A binder at this site had to grip a surface with few large hydrophobic side chains: the end of a helix, a glycine-rich turn with exposed backbone, and a nearby loop region where acidic and basic groups sit close together. The target was a pyridine nucleotide-disulphide oxidoreductase dimerisation domain-containing protein from Actinomycetes, possibly just one domain of it. The structures and outcomes here all came from computation, and no affinity was measured.

Target sequence: MFTTPELGRVGLSETEALHAGYGIRIATMPVSAIPRARTVGQLDGAWKAVVERGTDRILGAALHGRGSSEVIAVIHMAMLGDVPYQQLRDAVITHPTMAEGLQLLFSDAFLAP

Starting antibody Fv: VH: QVQLVQSGAEVKKPGSSVKVSCKASGGTFSTSTFSWVRQAPGQGLEWMGWILVSTGTTNYAQKFQGRVIITADESSNTAYMELNSLKSEDTAVYYCAKYEFPDEEVTPDSSIAIMNIWGQGTMVTVSS VL: DIVLTQTPLSLPVSLGDQASISCRSSQSLLLDNGINYLHWYLQKPGQSPKLLIYKASNRLSGVPDRFSGSGSGTDFTLKISRVEAEDLGVYFCSQNAPGGRYTFGAGTKLELK

Here is the predicted structure of the unmutated complex.
């Protein structure tokens, strides 16, 4: 049985951030890279985030897939606190959860140079 | 060709507010970012803030946080800057400027938006 | 805020002279994409500022090749190989590297001796 995956959004899109004059890096990751998604067999979707060069703060994100409406709150709180992306990358997030995918999203594997 | 035409000069008393307009013609308004920059007589340039029209997102210089309000009206292609609680040291020429991309390709790894298109400036004089 | 310190504040010249204007930043403007977020403007008397150089060394279309920008990180230079009367005015460096916030140097007035 297929359902439409959740979508969570916060902040600026890639295009919006570029138009505001930011230097940016883009993180893009398929949901299938997340261990919890593989365990429950819900592999549809992708996560995208926009990181500001120089400050490493998160300017925005769009998460499509299982649990995205809950996981986006973690990014939202990081943005309110001006938390650099490395703290999400390096956090010890409970395994297995969808939120642990934030460690992967902001890793060198998915955050473009 | 893109043009920015600003409202006329104003004389204000201390403690009042001023709202300067910047009408854009040509180009795309809704995806644009507009900055406000002021220049006191005989002084340098001082960036006040910008607005991204499509989202209404603003970014203000710390010095003006709490006193400046930057807005945009898509129906009239006009950006506005309002400065409250005016003091004599707010006497300046106020410029609006539109961000442009000088590079042919806009990409996350190479793009930059710069203030390439400027309005003519609006003199605001604050005196008792 | 990033402070830009320009030297000299006044630069008297004769027409035909070579001119050199320095801009020093309190923080590096070279981001991890290899780009310096440092720009040069000229404001002629009674006019709005006009962009000359962006990303430290790129001349805007229509700017004469006697203008050149150089430098990286914290130290930047604008050179005019042979000053003409139309070059007189105030030169500002500007940055927009971190935080999406612009700052300007105090300006260098290029004026006749």
């Amino acid at each position: 049985m297929f359902t439409t995956p959740e979508l969570g959004r916060v902040g600026l899109s890639e295009t919006e951030a570029l138009h505001a004059g930011y230097g940016i890096r883009i993180a893009t990751m398929p949901v299938s890279a997340i261990p919890r998604a593989r365990t429950v067999g819900q592999l549809d979707g992708a996560w995208k985030a926009v990181v500001e060069r120089g400050t490493d703060r998160i300017l925005g994100a769009a998460l499509h897939g299982r649990g995205s409406s809950e996981v986006i709150a973690v990014i939202h709180m990081a943005m309110l606190g001006d938390v650099p992306y490395q703290q999400l990358r390096d956090a010890v997030i409970t395994h297995p959860t969808m939120a642990e995918g934030l460690q992967l999203l902001f890793s060198d594997a998915f955050l473009a140079p | 060709q893109v043009q920015l035409v600003q409202s006329g000069a104003e004389v204000k008393k201390p403690g009042s507010s001023v709202k300067v307009s910047c009408k854009a013609s040509g180009g795309t308004f809704s995806t644009s970012t507009f900055s406000w920059v002021r220049q006191a007589p005989g002084q340098g340039l001082e960036w006040m803030g910008w607005i991204l029209v499509s989202t209404g997102t603003t970014n203000y210089a710390q010095k003006f946080q709490g006193r400046v309000i930057i807005t945009a009206d898509e129906s009239s292609n006009t950006a506005y800057m309002e400065l409250n609680s005016l003091k004599s040291e707010d006497t300046a020429v106020y410029y609006c400027a539109k961000y442009e991309f000088p590079d042919e390709e806009v990409t996350p790894d190479s793009s930059i938006a710069i203030m390439n298109i400027w309005g003519q400036g609006t003199m605001v004089t604050v005196s008792s | 805020d990033i402070v830009l310190t320009q030297t000299p504040l006044s630069l008297p010249v004769s027409l035909g002279d070579q001119a050199s204007i320095s801009c020093r930043s309190s923080q590096s403007l070279l981001l991890d994409n290899g780009i310096n977020y440092l720009h040069w403007y000229l404001q002629k008397p009674g006019q709005s500022p006009k962009l000359l150089i962006y990303k430290a060394s790129n001349r805007l279309s229509g700017v004469p090749d006697r203008f050149s920008g150089s430098g990286s990180g914290t130290d930047f230079t604008l050179k005019i190989s042979r000053v003409e009367a139309e070059d007189l005015g105030v030169y500002f460096c500007s940055q927009n590297a971190p935080g999406g916030r612009y700052t300007f140097g105090a300006g260098t007035k290029l004026e006749l001796k």

Numbering runs sequentially along each chain. Binder residues carry the label VH or VL, and unlabelled ones belong to the target. Each mutant was built on the running best, initially the starting Fv, and compared with it. Mutations came in pairs, so neither partner's effect was isolated.

## Mutant 1: VH T33V/VL N96D

VH T33, in CDR-H1, hydrogen-bonded to the backbone of target H19 and packed against A20, while VL N96, in CDR-L3, grazed G21. Predicted affinity fell sharply, and no reliable complex emerged. Valine has threonine's shape but lacks its hydroxyl, so the backbone bond may have been lost. Aspartate may also have put an unpaired charge beside the turn.

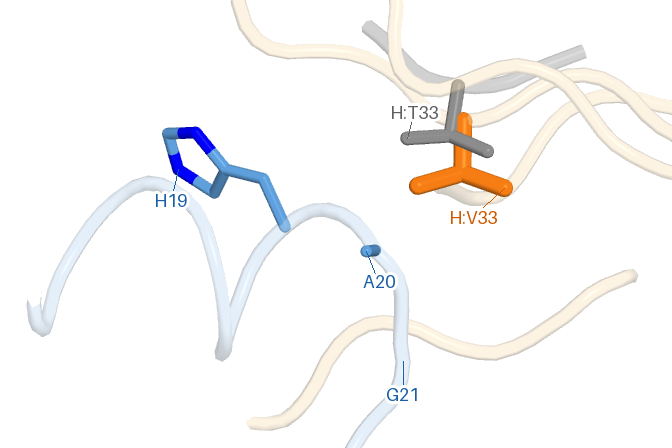
VH T33V is overlaid on the earlier pose near H19, A20 and G21, with the old side chain gray, the new one orange and target residues blue. These views use one predicted model apiece and draw its polar contacts as dashes; the discussion ignores those that don't recur across predictions.

## Mutant 2: VH T57F/VH P108Y

VH T57, in CDR-H2, brushed target L12, and VH P108, in CDR-H3, lay against I24 and I26. The pair was computed to be highly unfavorable, with no dependable binding mode. Two new aromatic rings may have been too bulky, or the loop may have changed shape without its proline.

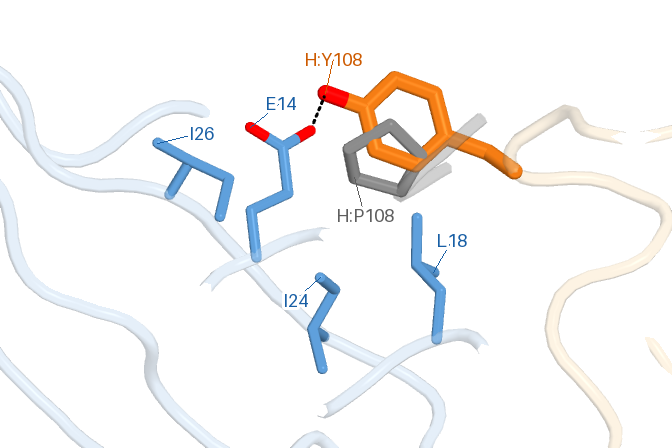
VH P108Y is shown with target E14, L18, I24 and I26.

## Mutant 3: VH A113G/VL N96P

VH A113, in CDR-H3, lightly touched target L18, H19 and G21, and VL N96 only skimmed G21. This mutant was expected to be a much weaker binder, and its placement was uncertain. Glycine loosens a backbone and proline restricts it, so either could have disturbed the loops facing the turn.

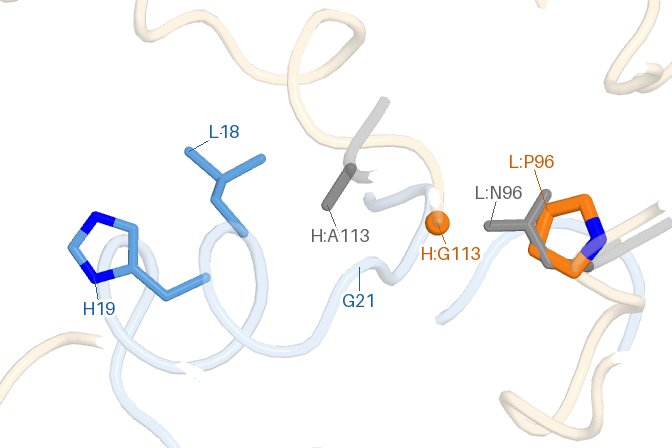
VH A113G/VL N96P is shown with target L18, H19 and G21.

## Mutant 4: VH P108K/VL D32P

VH P108 rested on target I24 and I26, and VL D32, in CDR-L1, formed a salt bridge with R53. Predicted affinity fell. The Fv took a different pose, with the backbone of VH K108 hydrogen-bonded to R89 and VL P32 against G54 and T55. Losing the salt bridge plausibly helped to unseat the original arrangement.

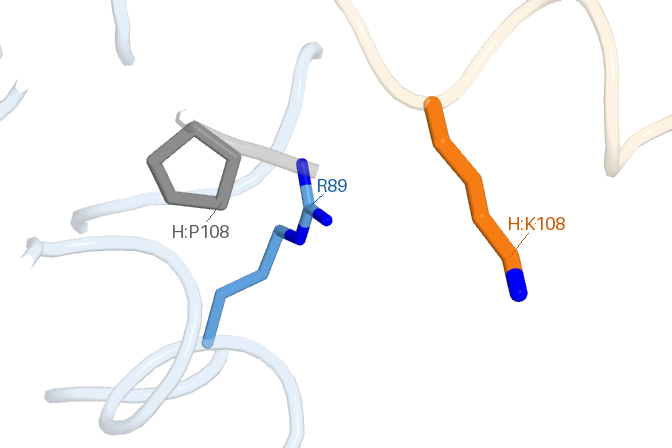
VH P108K is shown near target R89, with the old binder overlaid on the mutant's pose.

## Mutant 5: VH S54N/VH F101W

VH S54, in CDR-H2, barely reached target E16, whereas VH F101, in CDR-H3, packed on L18 and H19. These mutations were computed to be strongly unfavorable and left the docking unresolved. Tryptophan may have been too large for the place phenylalanine held on the helix, though the asparagine could also have been responsible.

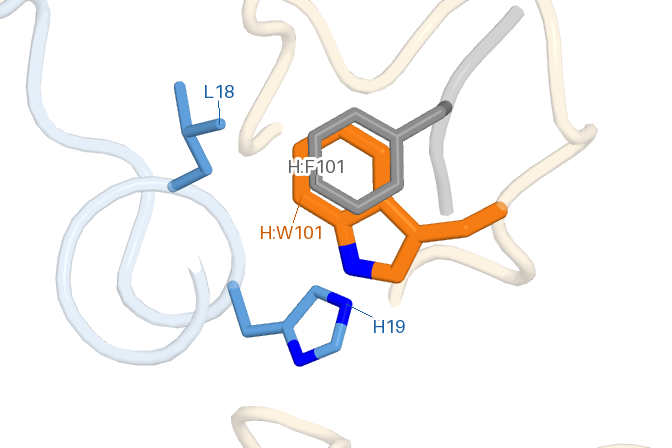
VH F101W is overlaid on the earlier pose beside target L18 and H19.

## Mutant 6: VH S54V/VL N33E

VH S54 lay at the edge of target E16, and VL N33, in CDR-L1, leaned on R53. Predicted affinity dropped steeply, and no trustworthy pose was found. Glutamate might have paired with the arginine, but placing it next to VL D32 may instead have crowded negative charge. Valine also removed a hydroxyl near E16.

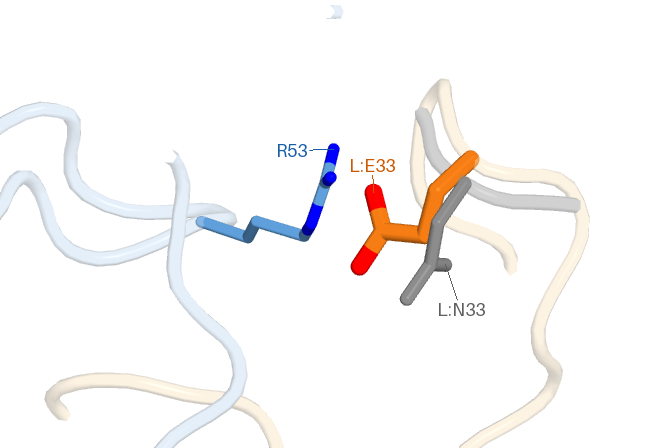
VL N33E is overlaid on the earlier pose beside target R53.

## Mutant 7: VH L52I/VL L31E

VH L52, in CDR-H2, packed against target E16, and VL L31, in CDR-L1, against R53. The result was expected to be a far weaker binder. VH I52 contacted L12 and A20 instead, while VL E31 stayed on R53 without a salt bridge and hydrogen-bonded to the backbone of G54. VH I112 gained G21, but the backbone of VH T31 lost its hydrogen bond to H19. Isoleucine's earlier branch point may have altered the fit along the helix.

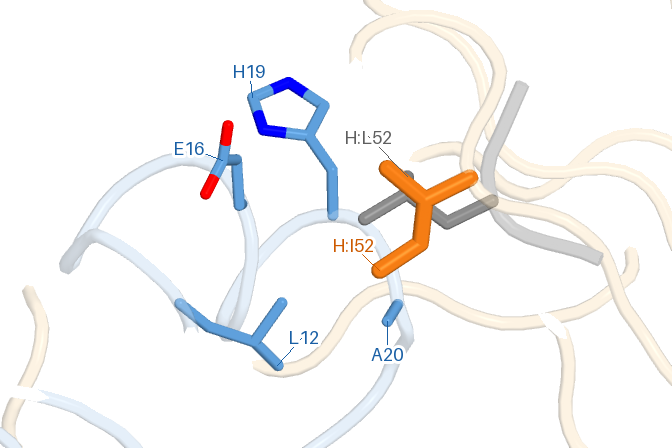
VH L52I is shown with target L12, E16, H19 and A20.

## Mutant 8: VH P102V/VL Y37F

VH P102, in CDR-H3, had no persistent target contact, and VL Y37, in CDR-L1, packed on target G23. Predicted affinity rose, and this mutant became the running best. VL F37 still covered G23, VH V102 stayed off the target, and VH P108 lost contact with I24. The contacts did not explain the gain, though they suggested that the ring could sit on glycine without its hydroxyl.

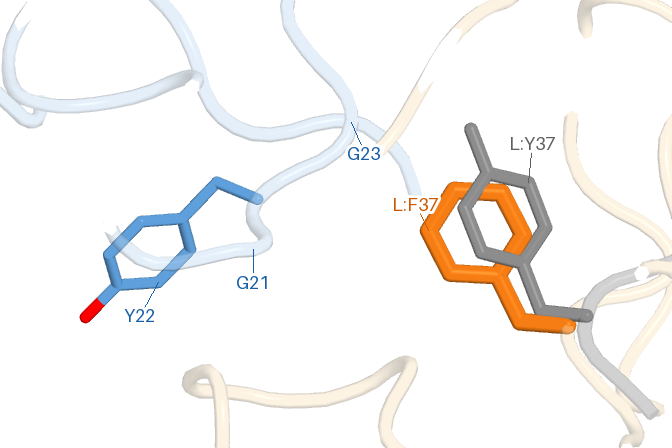
VL Y37F is shown with target G21, Y22 and G23.

## Mutant 9: VL L31G/VL G100I

VL L31 lay against target R53, and VL G100, in CDR-L3, grazed Y22 and E52. The combination was computed to be very unfavorable, with no convincing complex. Glycine removed the side chain that had packed on the arginine, and isoleucine may have crowded a tight stretch of loop.

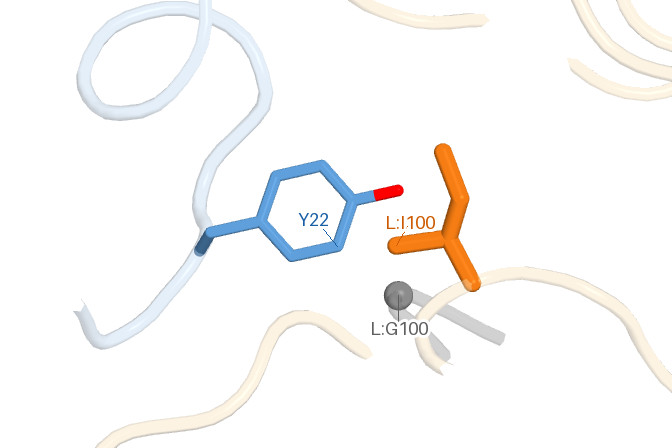
VL G100I is shown beside target Y22.

## Mutant 10: VH S111R/VL G99D

VH S111, in CDR-H3, brushed target L18 and Y22, while VL G99, in CDR-L3, hydrogen-bonded through its backbone to E52. This mutant was expected to be a weaker binder. VL D99 kept that bond and formed a salt bridge with R57, but also brought its charge close to E52. VH R111 barely met L18, and VH D109 gained a salt bridge with R53. Repulsion from E52 may have outweighed the new ion pairs.

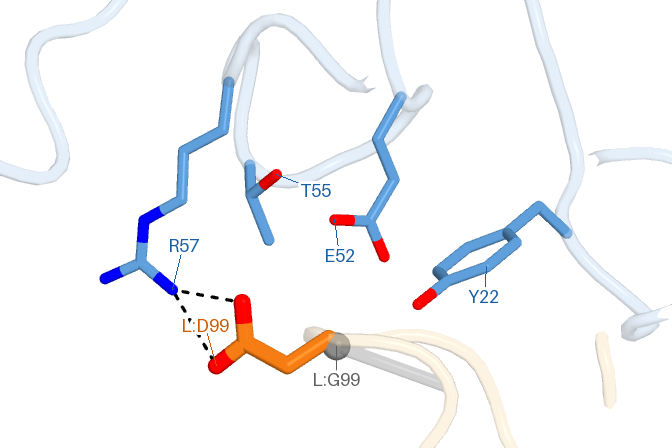
VL G99D is shown with target Y22, E52, T55 and R57.

## Mutant 11: VH T31F/VL A97M

The backbone of VH T31, in CDR-H1, hydrogen-bonded to target H19, and VL A97, in CDR-L3, lightly touched E52 and R53. Predicted affinity fell a long way, and the Fv could not be placed with confidence. Both replacements were larger and more hydrophobic, which may have suited these polar neighbors poorly.

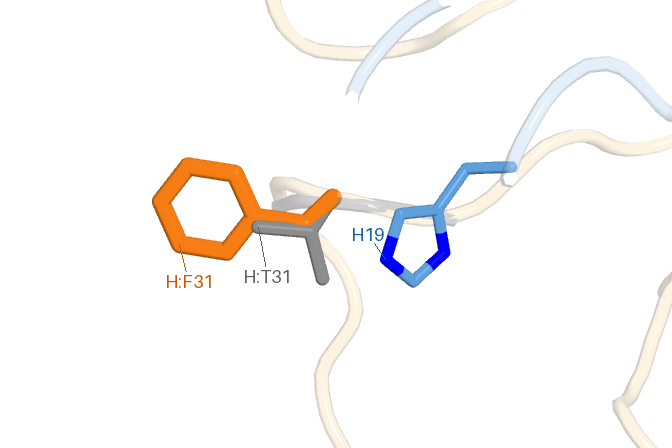
VH T31F is overlaid on the earlier pose beside target H19.

## Mutant 12: VH F101T/VL A97R

VH F101 covered target L18 and H19, and VL A97 sat at the fringe of E52 and R53. The mutations were computed to be markedly unfavorable. VH T101 hydrogen-bonded to H19, and VL R97 found no lasting partner. As the pose shifted, VH T33 moved its packing from A20 to H19 and VL P98 met Y22, while VH W50 left Y22 and VH T55 left E16. A hydrogen bond was probably a poor substitute for the ring's fit on the helix.

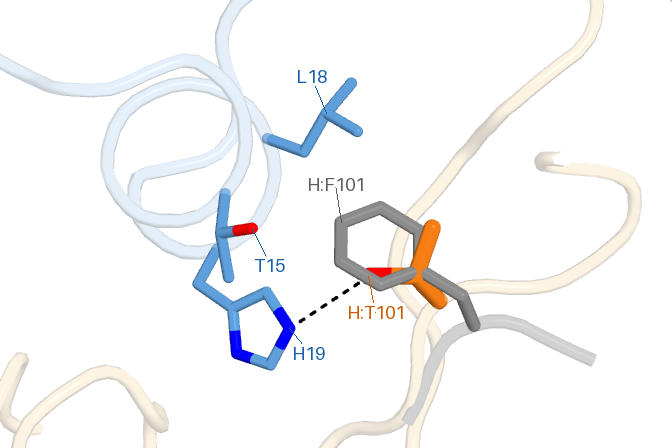
VH F101T is shown near target T15, L18 and H19, with the old binder overlaid on the mutant's pose.

## Mutant 13: VH V106P/VL G99R

VH V106, in CDR-H3, had no steady target contact by this stage, and the backbone of VL G99 bonded to target E52. This mutant was expected to be a stronger binder and replaced the running best. VL R99 preserved the backbone bond and reached D82 to form a salt bridge, while packing against the like-charged R57. VH T57 gained packing on L12, and VH P106 stayed clear of the target. Compared with aspartate, a long basic side chain seemed better matched to E52 and D82, although the proline may have contributed by stiffening its loop.

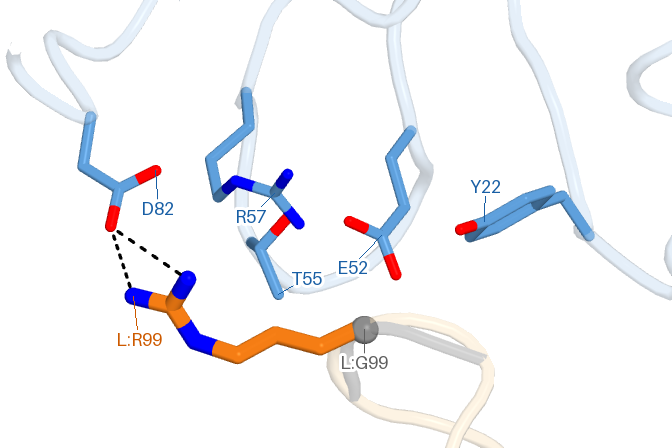
VL G99R is shown with target Y22, E52, T55, R57 and D82.

## Mutant 14: VH P108E/VL P98Q

VH P108 no longer touched the target consistently, and VL P98, in CDR-L3, skimmed target E52 and T55. Predicted affinity rose, so the pair was carried into the running best. VL Q98 packed on T55, while VH E108 made no steady contact. VH I112 settled onto G21, and VH A113 formed a backbone-to-backbone hydrogen bond with L18. VH Y99 lost G21, and VL D32 no longer sat near the like-charged D56. Removing the prolines may have let both loops seat more closely.

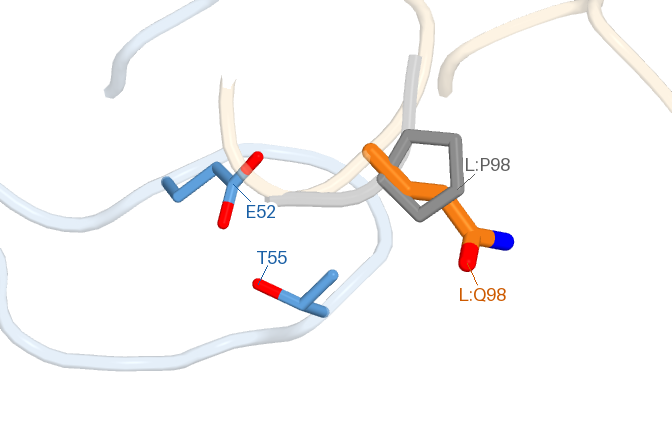
VL P98Q is shown with target E52 and T55.

## Mutant 15: VH A113G/VL N96V

VH A113 now packed on target H19 besides bonding to L18, and VL N96 hydrogen-bonded to the backbone of G21. The change was computed to be unfavorable. VH G113 kept the L18 bond but lost the H19 packing, and VL V96 merely grazed G21. VL F37 gained Y22, while VH T55 lost E16. The alanine's methyl and the asparagine's amide were both plausible parts of a close fit.

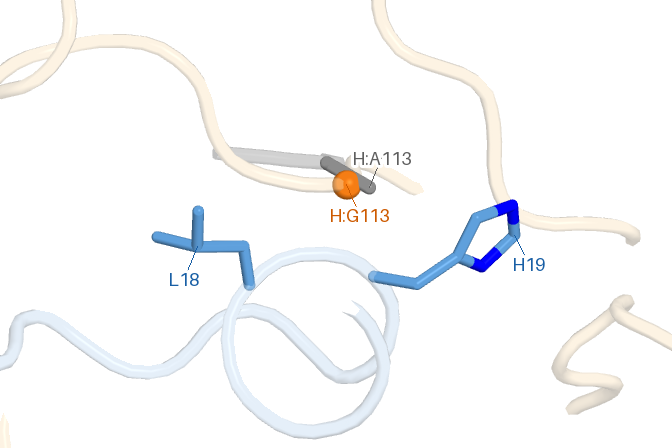
VH A113G is shown with target L18 and H19.

## Mutant 16: VH L52P/VH S54P

VH L52 packed on target E16, which VH S54 only brushed. Predicted affinity fell heavily. VH P52 lost steady contact, VH P54 took over the packing on E16, and VH T55 gained L12. In CDR-H3, VH I112 lost G21 and VH A113 lost its bond to L18. Two prolines probably reshaped CDR-H2 enough to disturb the neighboring loop's seating.

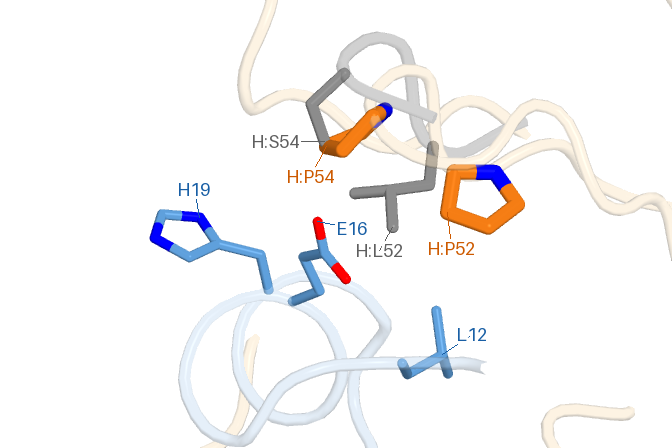
VH L52P/VH S54P is shown with target L12, E16 and H19.

## Mutant 17: VH L52A/VL D32T

VH L52 rested against target E16, and VL D32 was salt-bridged to R53. The mutant was expected to be a considerably weaker binder. VH A52 made no persistent contact, and VL T32 offered R53 only a neutral hydrogen bond. Losing either the leucine's reach or the charge pairing could have accounted for the decline.

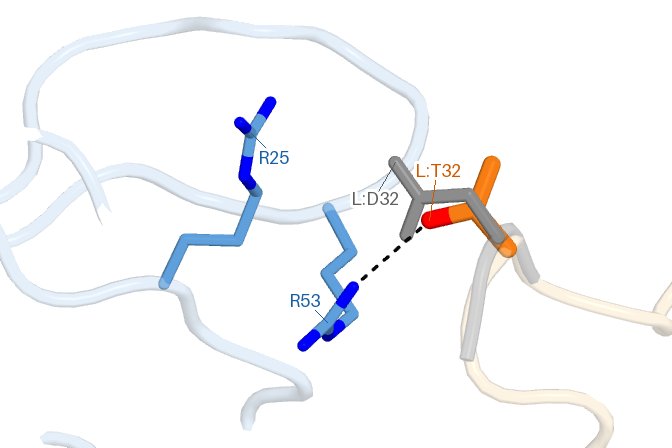
VL D32T is shown with target R25 and R53.

## The final design and the target's preferences

Mutant 14 was the overall best, carrying VH P102V/V106P/P108E and VL Y37F/P98Q/G99R. It was expected to be a much stronger binder than the starting Fv, and its interface was modelled with confidence.

Final Fv: VH: QVQLVQSGAEVKKPGSSVKVSCKASGGTFSTSTFSWVRQAPGQGLEWMGWILVSTGTTNYAQKFQGRVIITADESSNTAYMELNSLKSEDTAVYYCAKYEFVDEEPTEDSSIAIMNIWGQGTMVTVSS VL: DIVLTQTPLSLPVSLGDQASISCRSSQSLLLDNGINFLHWYLQKPGQSPKLLIYKASNRLSGVPDRFSGSGSGTDFTLKISRVEAEDLGVYFCSQNAQRGRYTFGAGTKLELK

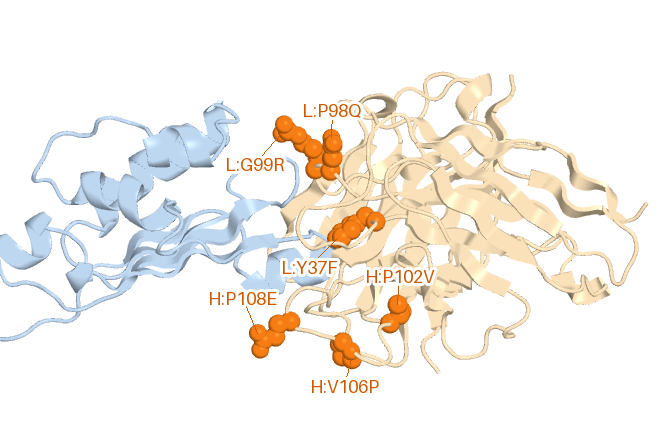
The whole final complex is shown with the target pale blue, the binder pale orange and side chains that differ from the start as orange spheres.

On the helix and turn, the predictions favored closely fitted side chains: leucine at VH 52 against target E16, phenylalanine at VH 101 on L18 and H19, and a small alanine at VH 113. Aromatic rings at VH W50, VH Y99 and VL F37 covered A20, Y22 and G23, with VH I112 on G21. Exposed target backbone was met by the hydroxyl of VH T33 at H19, the amide of VL N96 at G21 and the main chain of VH A113 at L18.

In the charged region, the predictions favored an aspartate at VL 32 for target R53, flanked by VL L31 and VL N33. They also favored glutamine at VL 98 on T55 and a long basic side chain at VL 99 reaching D82, with its backbone bonded to E52.

With the caution that every mutation had a partner, the predictions argued against resizing VH L52 or VH F101, removing the polar groups of VH T33, VL D32 or VL N96, and adding acids near target E52 or beside VL D32. They also disfavored extra bulk at lightly touching positions such as VH 54, VL 97 and VL 100. Each favorable pair included a CDR-H3 position with no steady target contact and a VL change at the interface that preserved or extended an existing contact.